# Substitutions in a nanobody against an FeS cluster biogenesis protein

The target is an FeS cluster biogenesis domain-containing protein.

Target sequence: MFLKISDEAQLKLTPYLESKAVLILDLDDGVGKYSRMGVCSLDTSFRLLILDQLQDTSDFDLTLDSDIGAVYIKDYSKRYLDEEMTLEVDQRLQVFKLKSPSGVLDGNVPLVDLRPNQTIE

Starting nanobody, numbered sequentially along its chain: QVQLVESGGGLVQAGGSLRLSCAASGFTVSDYSMGWYRQAPGKQRELVAAILKPGITIYGDSVKGRFTISRGNAKNTVYLQMNSLSVEDTAVYYCARFNPSKGRIWDVEAYDYWGQGTQVTVSS

Co-folded model of the target and the binder:
């Protein structure tokens, strides 16, 4: 599996790459430390999670190769992903979009910074 | 057949500038993310700067604002402009090609081809 990352998407991710953050492409299945759902329900909504290297990433034990290097995923997520995918920025909405040759996998992939040192202003 | 050859190192006074070059052969530099690493005596290699495939640049904290990575696609060469040098910048500087299947841009193990290195010495 490979995730192409558009030029504009790479630009938006640059601050996190410079801070050595761990990037995760998460399909929240209601299970695990960072899940926001309390039930085992399927949700095709993807998120980009930002963690630091000291945080527990054991739920994300698989690697998705990308233009910026390793992006981590849950094993569960594989059945919702294609062999080739592209992460883009929607020009009008300025949100991430996940696409594949079979179509749009998710038209709005929010970036969620879960690092403990982050101050929301 | 993939080769990276660094040049432009030397002795420079503190506060001075140097421009390093990394000539690539066997591949096109704009098709890959490229990095500059350095290794001071007794220390581990550390990433100084990287230029991503689309041209986006990333810097280590200790050099941000002083160093600039760039590439000249017509000459198939990656550059490192180093300004406001201090004695802490004394090191062997290496050019390397990133392999996105081997880790993150910050992981030294994710670089599959390296140059021989060029020495930079900053005197006070």
């Amino acid at each position: 599996m490979f995730l192409k990352i558009s030029d504009e998407a790479q630009l938006k991710l640059t601050p996190y790459l410079e801070s050595k953050a761990v990037l995760i492409l998460d399909l929240d299945d209601g299970v695990g430390k960072y899940s926001r759902m309390g039930v085992c329900s399927l949700d095709t909504s993807f998120r980009l999670l930002i963690l630091d290297q000291l945080q527990d990433t054991s739920d994300f034990d698989l690697t998705l190769d990308s233009d910026i290097g390793a992006v981590y995923i849950k094993d569960y997520s594989k059945r919702y992903l294609d062999e080739e995918m592209t992460l883009e920025v929607d020009q009008r909405l300025q949100v991430f979009k996940l696409k594949s040759p079979s179509g749009v996998l998710d038209g709005n992939v929010p970036l969620v910074d879960l690092r403990p040192n982050q101050t929301i202003e | 057949q993939v080769q990276l050859v660094e040049s432009g190192g030397g002795l420079v006074q503190a506060g001075g500038s140097l421009r390093l070059s990394c000539a690539a052969s066997g591949f096109t530099v704009s098709d890959y993310s490229m990095g500059w690493y350095r290794q001071a005596p007794g220390k581990q290699r550390e990433l100084v700067a990287a230029i991503l495939k689309p041209g986006i640049t990333i810097y280590g904290d200790s050099v941000k604002g002083r160093f600039t990575i760039s590439r000249g696609n017509a000459k198939n060469t990656v550059y490192l402009q180093m300004n406001s040098l201090s004695v802490e910048d004394t090191a062997v500087y290496y050019c390397a090609r990133f392999n996105p299947s081997k880790g993150r841009i910050w992981d030294v193990e994710a670089y599959d081809y390296w140059g021989q290195g060029t020495q930079v010495t900053v005197s006070s």

Every structure and outcome here reflects a computed view of the interface, not a laboratory measurement.

## L52F+I105H

The starting nanobody is the first template. Its L52, in CDR2, grazes target Q10, L17 and I68, while I105, in CDR3, just reaches target I68. Both receive aromatic side chains.

The predicted interface for L52F+I105H is likely worse than that of the template, which is kept. The variant has no reliable pose. A bulkier ring at 52 or a more polar group near target I68 could be responsible, but the effects cannot be separated.

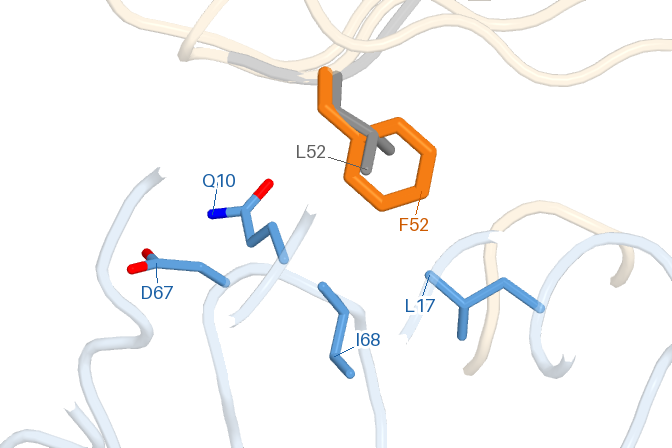
L52F beside target Q10, L17, D67 and I68, with the old side chain gray, the new one orange and target residues blue. The close-ups each come from a single predicted structure, whose polar contacts are dashed; the discussion ignores those that don't recur across predictions.

## R104I+W106Q

In CDR3, R104 hydrogen-bonds to the backbone of target K20 and rests against Q53. Nanobody W106 hydrogen-bonds to the backbone of target L17 and lies across L17, E18 and K20.

It seems that R104I+W106Q is highly unfavorable to predicted binding, and the template stays. No dependable complex emerges. Isoleucine cannot donate a side-chain hydrogen bond and glutamine lacks tryptophan's broad ring, so either loss may matter.

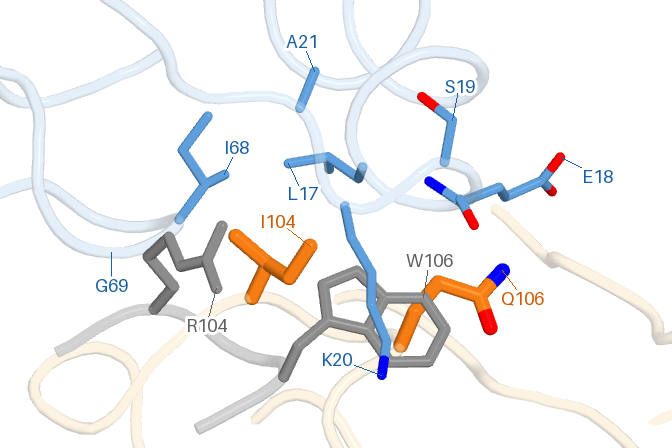
R104I+W106Q near target L17, E18, K20 and I68.

## P100R

Arginine replaces CDR3 P100, which only skims target D65, S66, G69 and A70.

The P100R variant is predicted to bind much more strongly and becomes the template. R100 forms a salt bridge with target D67 and packs against F2. Elsewhere, nanobody Y59 gains a backbone hydrogen bond to target E18, while nanobody I58 loses contact with target L17. The long, positive side chain probably reaches an acidic loop and an aromatic strand residue that proline leaves unused.

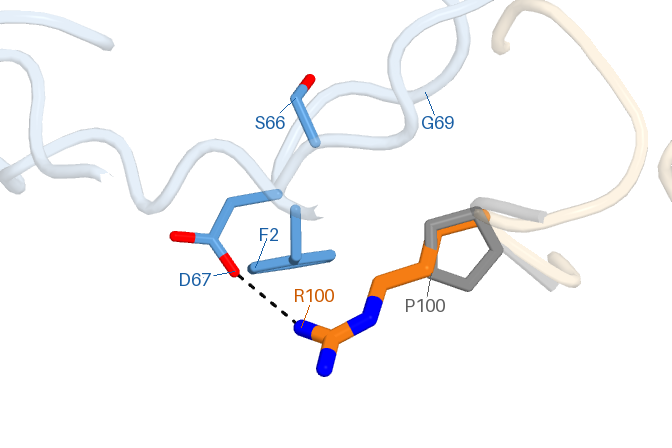
P100R with target F2, S66, D67 and G69.

## P54T

P54, in CDR2, sits against the target's helical residues D7 and Q10. Threonine puts a hydroxyl there.

The P54T change seems to hurt predicted binding and is dropped. T54 still contacts target D7 and now hydrogen-bonds to Q10, and nanobody I58 regains target L17. These contacts do not explain the decline, though proline's rigidity may help shape the loop.

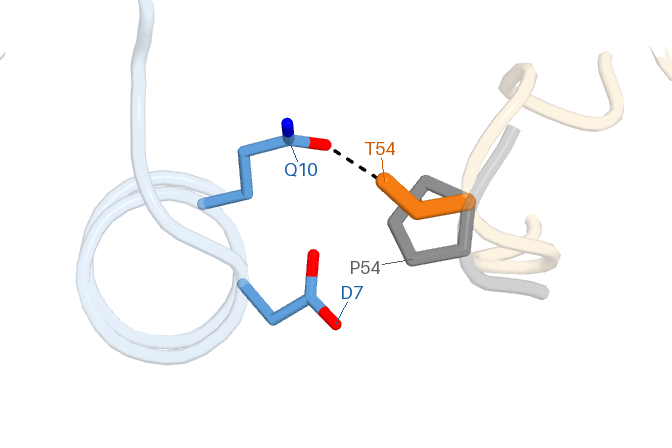
P54T with target D7 and Q10.

## R104I

In the current template, R104 hydrogen-bonds to target Q53. This time it becomes isoleucine with nanobody W106 left intact.

The predicted call on R104I is that it greatly reduces binding, so arginine stays. The variant cannot be placed reliably on the target. This substitution is damaging even alone, probably because a short, nonpolar side chain lacks arginine's reach and hydrogen bonding.

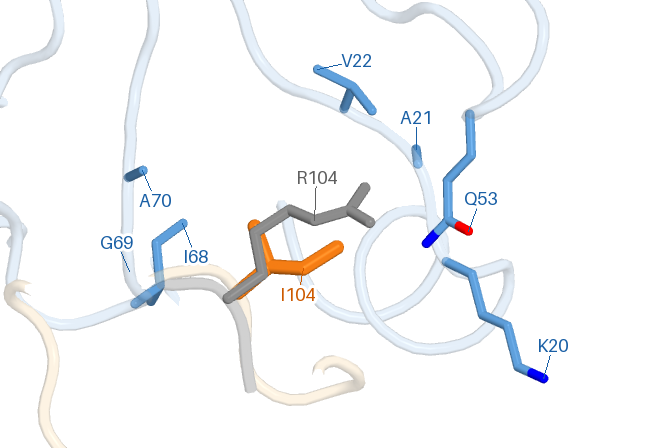
R104I among target K20, V22, Q53 and A70.

## I58Y+I105V

I58, in CDR2, leans on target E18 and becomes the larger tyrosine. Nanobody I105, in light contact with target I68, shrinks to valine.

The modelled interface for I58Y+I105V is likely far worse than the template's, and neither substitution is kept. The pose is uncertain. Tyrosine may crowd the target helix, although a cost from valine cannot be excluded.

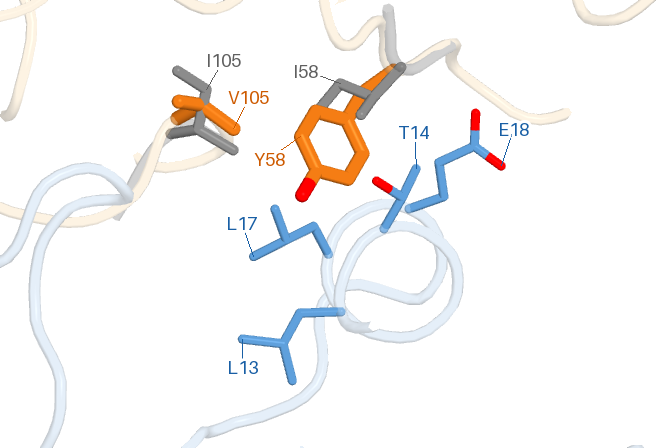
I58Y+I105V laid onto the template's pose, with target L13, T14, L17 and E18.

## L52N

Nanobody L52 makes only glancing contact with target Q10 and L17. Asparagine is similar in size but polar.

Placed in the template, L52N appears very unfavorable to predicted binding, so leucine remains. There is no trustworthy pose to inspect. Leucine's sparse contacts hardly account for so large an effect, but its nonpolar bulk may support neighboring binding residues.

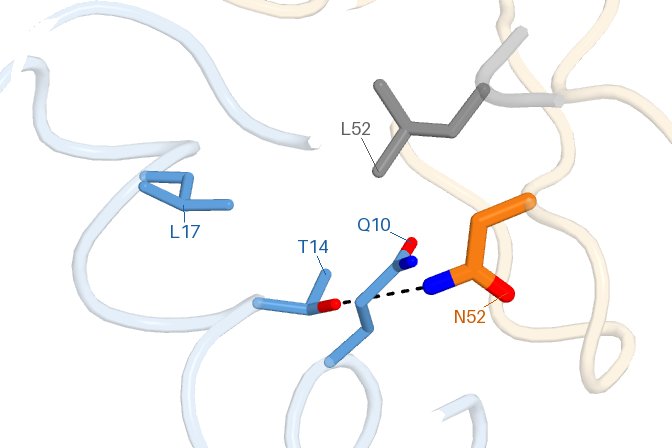
L52N facing target Q10, T14 and L17.

## P54T+R100P

Nanobody P54 rests on target D7 and Q10. R100, which pairs with target D67 and contacts F2, reverts to proline.

The P54T+R100P variant is expected to bind much less strongly and is set aside. T54 packs against target Q10 and hydrogen-bonds to it, while P100 again only skims the target. Nanobody Y59 loses its bond to target E18, and I58 regains target L17. Both substitutions probably contribute, since each is the poorer choice when compared singly.

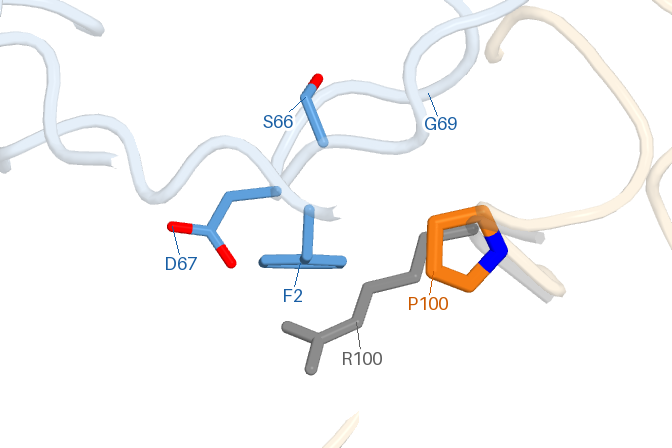
R100P with target F2, S66, D67 and G69.

## R100G+R104E

Two CDR3 arginines are replaced: R100, which engages target F2 and D67, and R104, which hydrogen-bonds to target Q53.

The R100G+R104E change seems to hurt badly in the prediction, leaving the template as it is. No clear binding arrangement is found. Glycine removes a side chain and glutamate reverses a charge, which together may suit the region around acidic target D65 and D67 poorly.

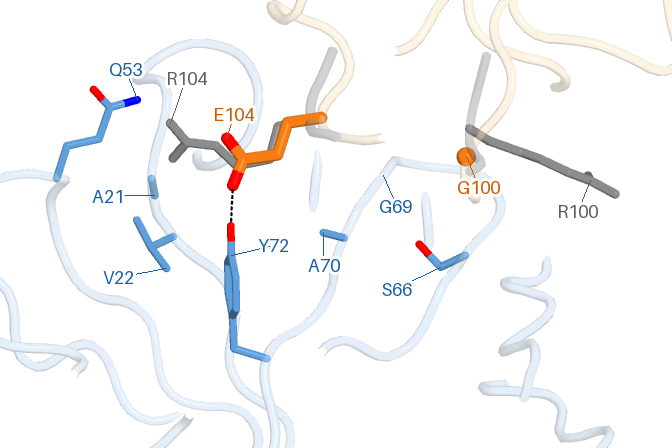
R100G+R104E near target V22, Q53, S66 and Y72.

## R100Y

Tyrosine takes the place of nanobody R100, which has a salt bridge to target D67 and packs against F2.

The predicted call on R100Y is that binding is about unchanged, and the template keeps arginine. Y100 lies against target D67, while nanobody F98 loses its packing with target I68. The salt bridge therefore seems dispensable, perhaps because another large side chain with a polar tip can cover the same loop.

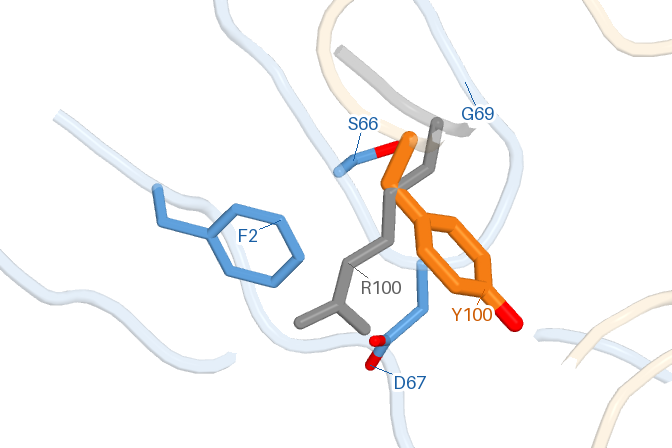
R100Y with target F2, S66, D67 and G69.

## P54R+R100I

Nanobody P54, against target D7 and Q10, becomes arginine. R100, the partner of target F2 and D67, becomes isoleucine.

The computed interface for P54R+R100I is likely far worse than the template's, and the pair is discarded. R54 packs against target D7 and forms a salt bridge with it, while I100 keeps target F2 but not D67. Nanobody I58 regains target L17, and F98 loses target I68. The new salt bridge apparently cannot offset the loss of proline, of the D67 contact, or of both.

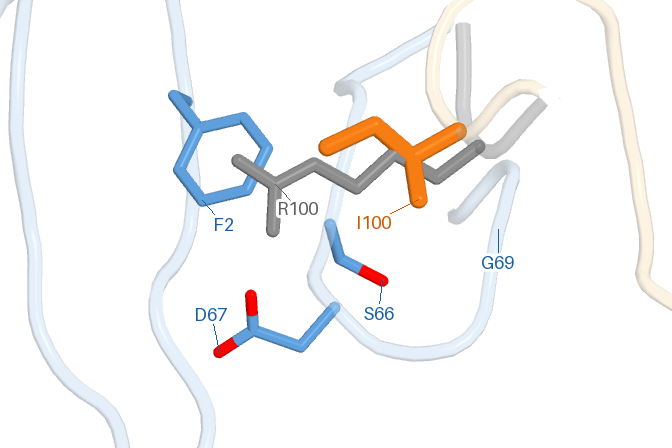
R100I with target F2, S66, D67 and G69.

## Y59W+F98L

Y59, in CDR2, makes a backbone hydrogen bond to target E18. F98, in CDR3, covers target loop residues I68 and G69.

It seems that Y59W+F98L is strongly unfavorable to modelled binding, so the template is unchanged. The variant's contacts cannot be assigned with confidence. Leucine may cover the loop less well, or tryptophan may disturb CDR2.

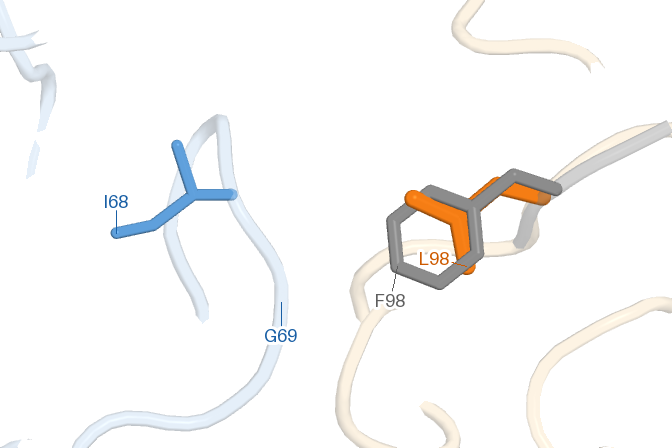
F98L beside target I68 and G69.

## F98V

Here only nanobody F98 changes, trading the ring that lies on target I68 and G69 for a small, branched side chain.

The F98V variant probably binds far less strongly, by prediction, and is not kept. It yields no convincing pose. Glycine leaves the target backbone accessible to a flat ring, and valine is plausibly too short to take that place.

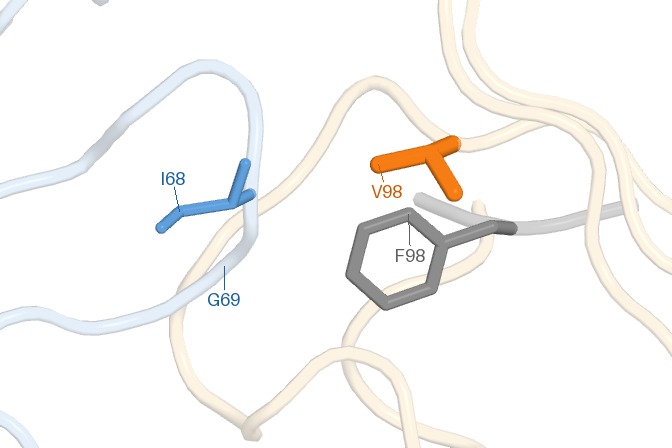
F98V beside target I68 and G69.

## L52G

Glycine removes the side chain of nanobody L52, which brushes target Q10 and L17.

The L52G change seems to hurt predicted binding severely, and leucine again stays. The nanobody's placement is unresolved. Together with L52N, this suggests that leucine has a structural role that its direct contacts understate.

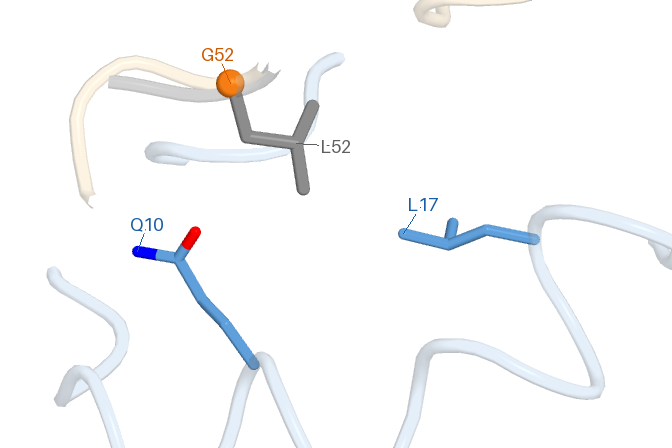
L52G laid onto the template's pose, with target Q10 and L17.

## P54S+R100P

Serine replaces nanobody P54, which contacts target D7 and Q10. Proline replaces R100, which contacts target F2 and D67.

The predicted call on P54S+R100P is reduced binding, so the template holds. S54 hydrogen-bonds to target Q10, P100 only grazes the stretch from target D65 to A70, and nanobody I58 regains target L17. Losing arginine is a likely cost. The drop is smaller than with P54T+R100P, possibly because nanobody Y59 keeps its bond to target E18.

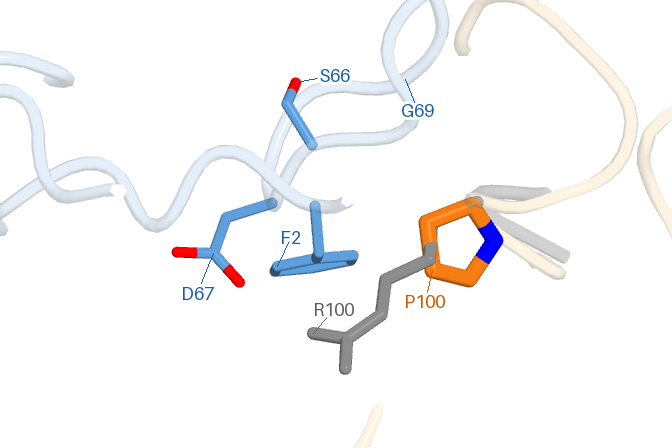
R100P near target F2, S66, D67 and G69.

## K102R+I105L

Both CDR3 substitutions are conservative. K102 has no consistent target contact, and I105 lightly touches target I68.

The predicted interface for K102R+I105L is likely better than the template's, and both substitutions are carried forward. R102 still has no steady partner, and L105 still only brushes target I68. However, nanobody I58 gains packing against target T14 and L17. The benefit may come indirectly from how the nanobody sits, and neither substitution can be credited alone.

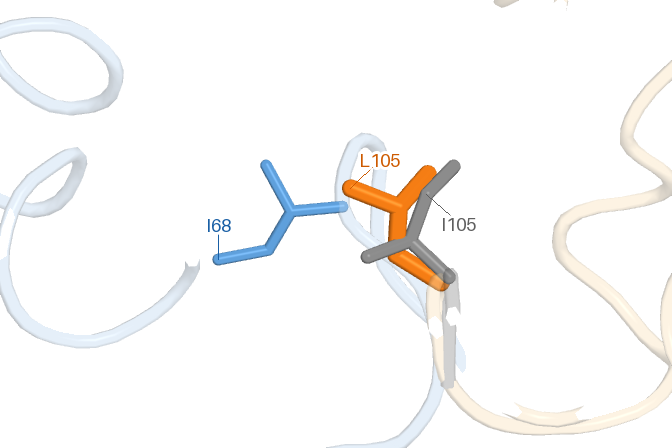
I105L beside target I68.

## The resulting design and its interface

The best design carries P100R+K102R+I105L. It is predicted to bind far better than the starting nanobody, with moderate confidence in the modelled interface.

Final sequence: QVQLVESGGGLVQAGGSLRLSCAASGFTVSDYSMGWYRQAPGKQRELVAAILKPGITIYGDSVKGRFTISRGNAKNTVYLQMNSLSVEDTAVYYCARFNRSRGRLWDVEAYDYWGQGTQVTVSS

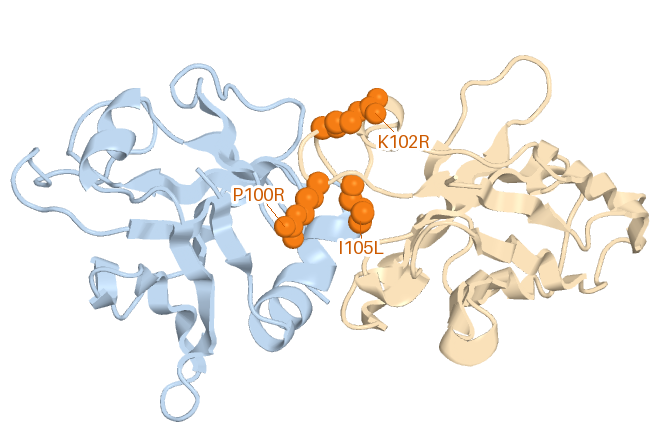
The whole final complex, with the target pale blue, the nanobody pale orange and the side chains changed by P100R+K102R+I105L as orange spheres.

The predictions favor a binder that engages both the target's helical surface from D7 to E18 and its loop around D67 to G69. On the helical side, they favor proline at 54 against target D7 and Q10, with nonpolar I56 over target Q10, L11 and T14, and I58 over target T14, L17 and E18. Target E18 also takes a backbone hydrogen bond from nanobody Y59 and a salt bridge from framework K64, while the ring of W106 spans target L17, E18 and K20. Apart from P54, these positions are never varied alone, so their roles rest mainly on modelled contacts.

On the loop side, the predictions favor aromatic F98 over target I68 and G69, and a large side chain with a polar tip at 100 that reaches target D67, with arginine and tyrosine about equal. Nanobody G103 pairs backbone to backbone with target A70. Arginine is favored at 104, although its partner shifts and is target Y72 in the final design.

The predictions argue against shrinking F98, putting isoleucine at 104, returning proline to 100, or trading P54 for an extra polar contact. They also disfavor making L52 polar or removing its side chain, however little of the target it touches.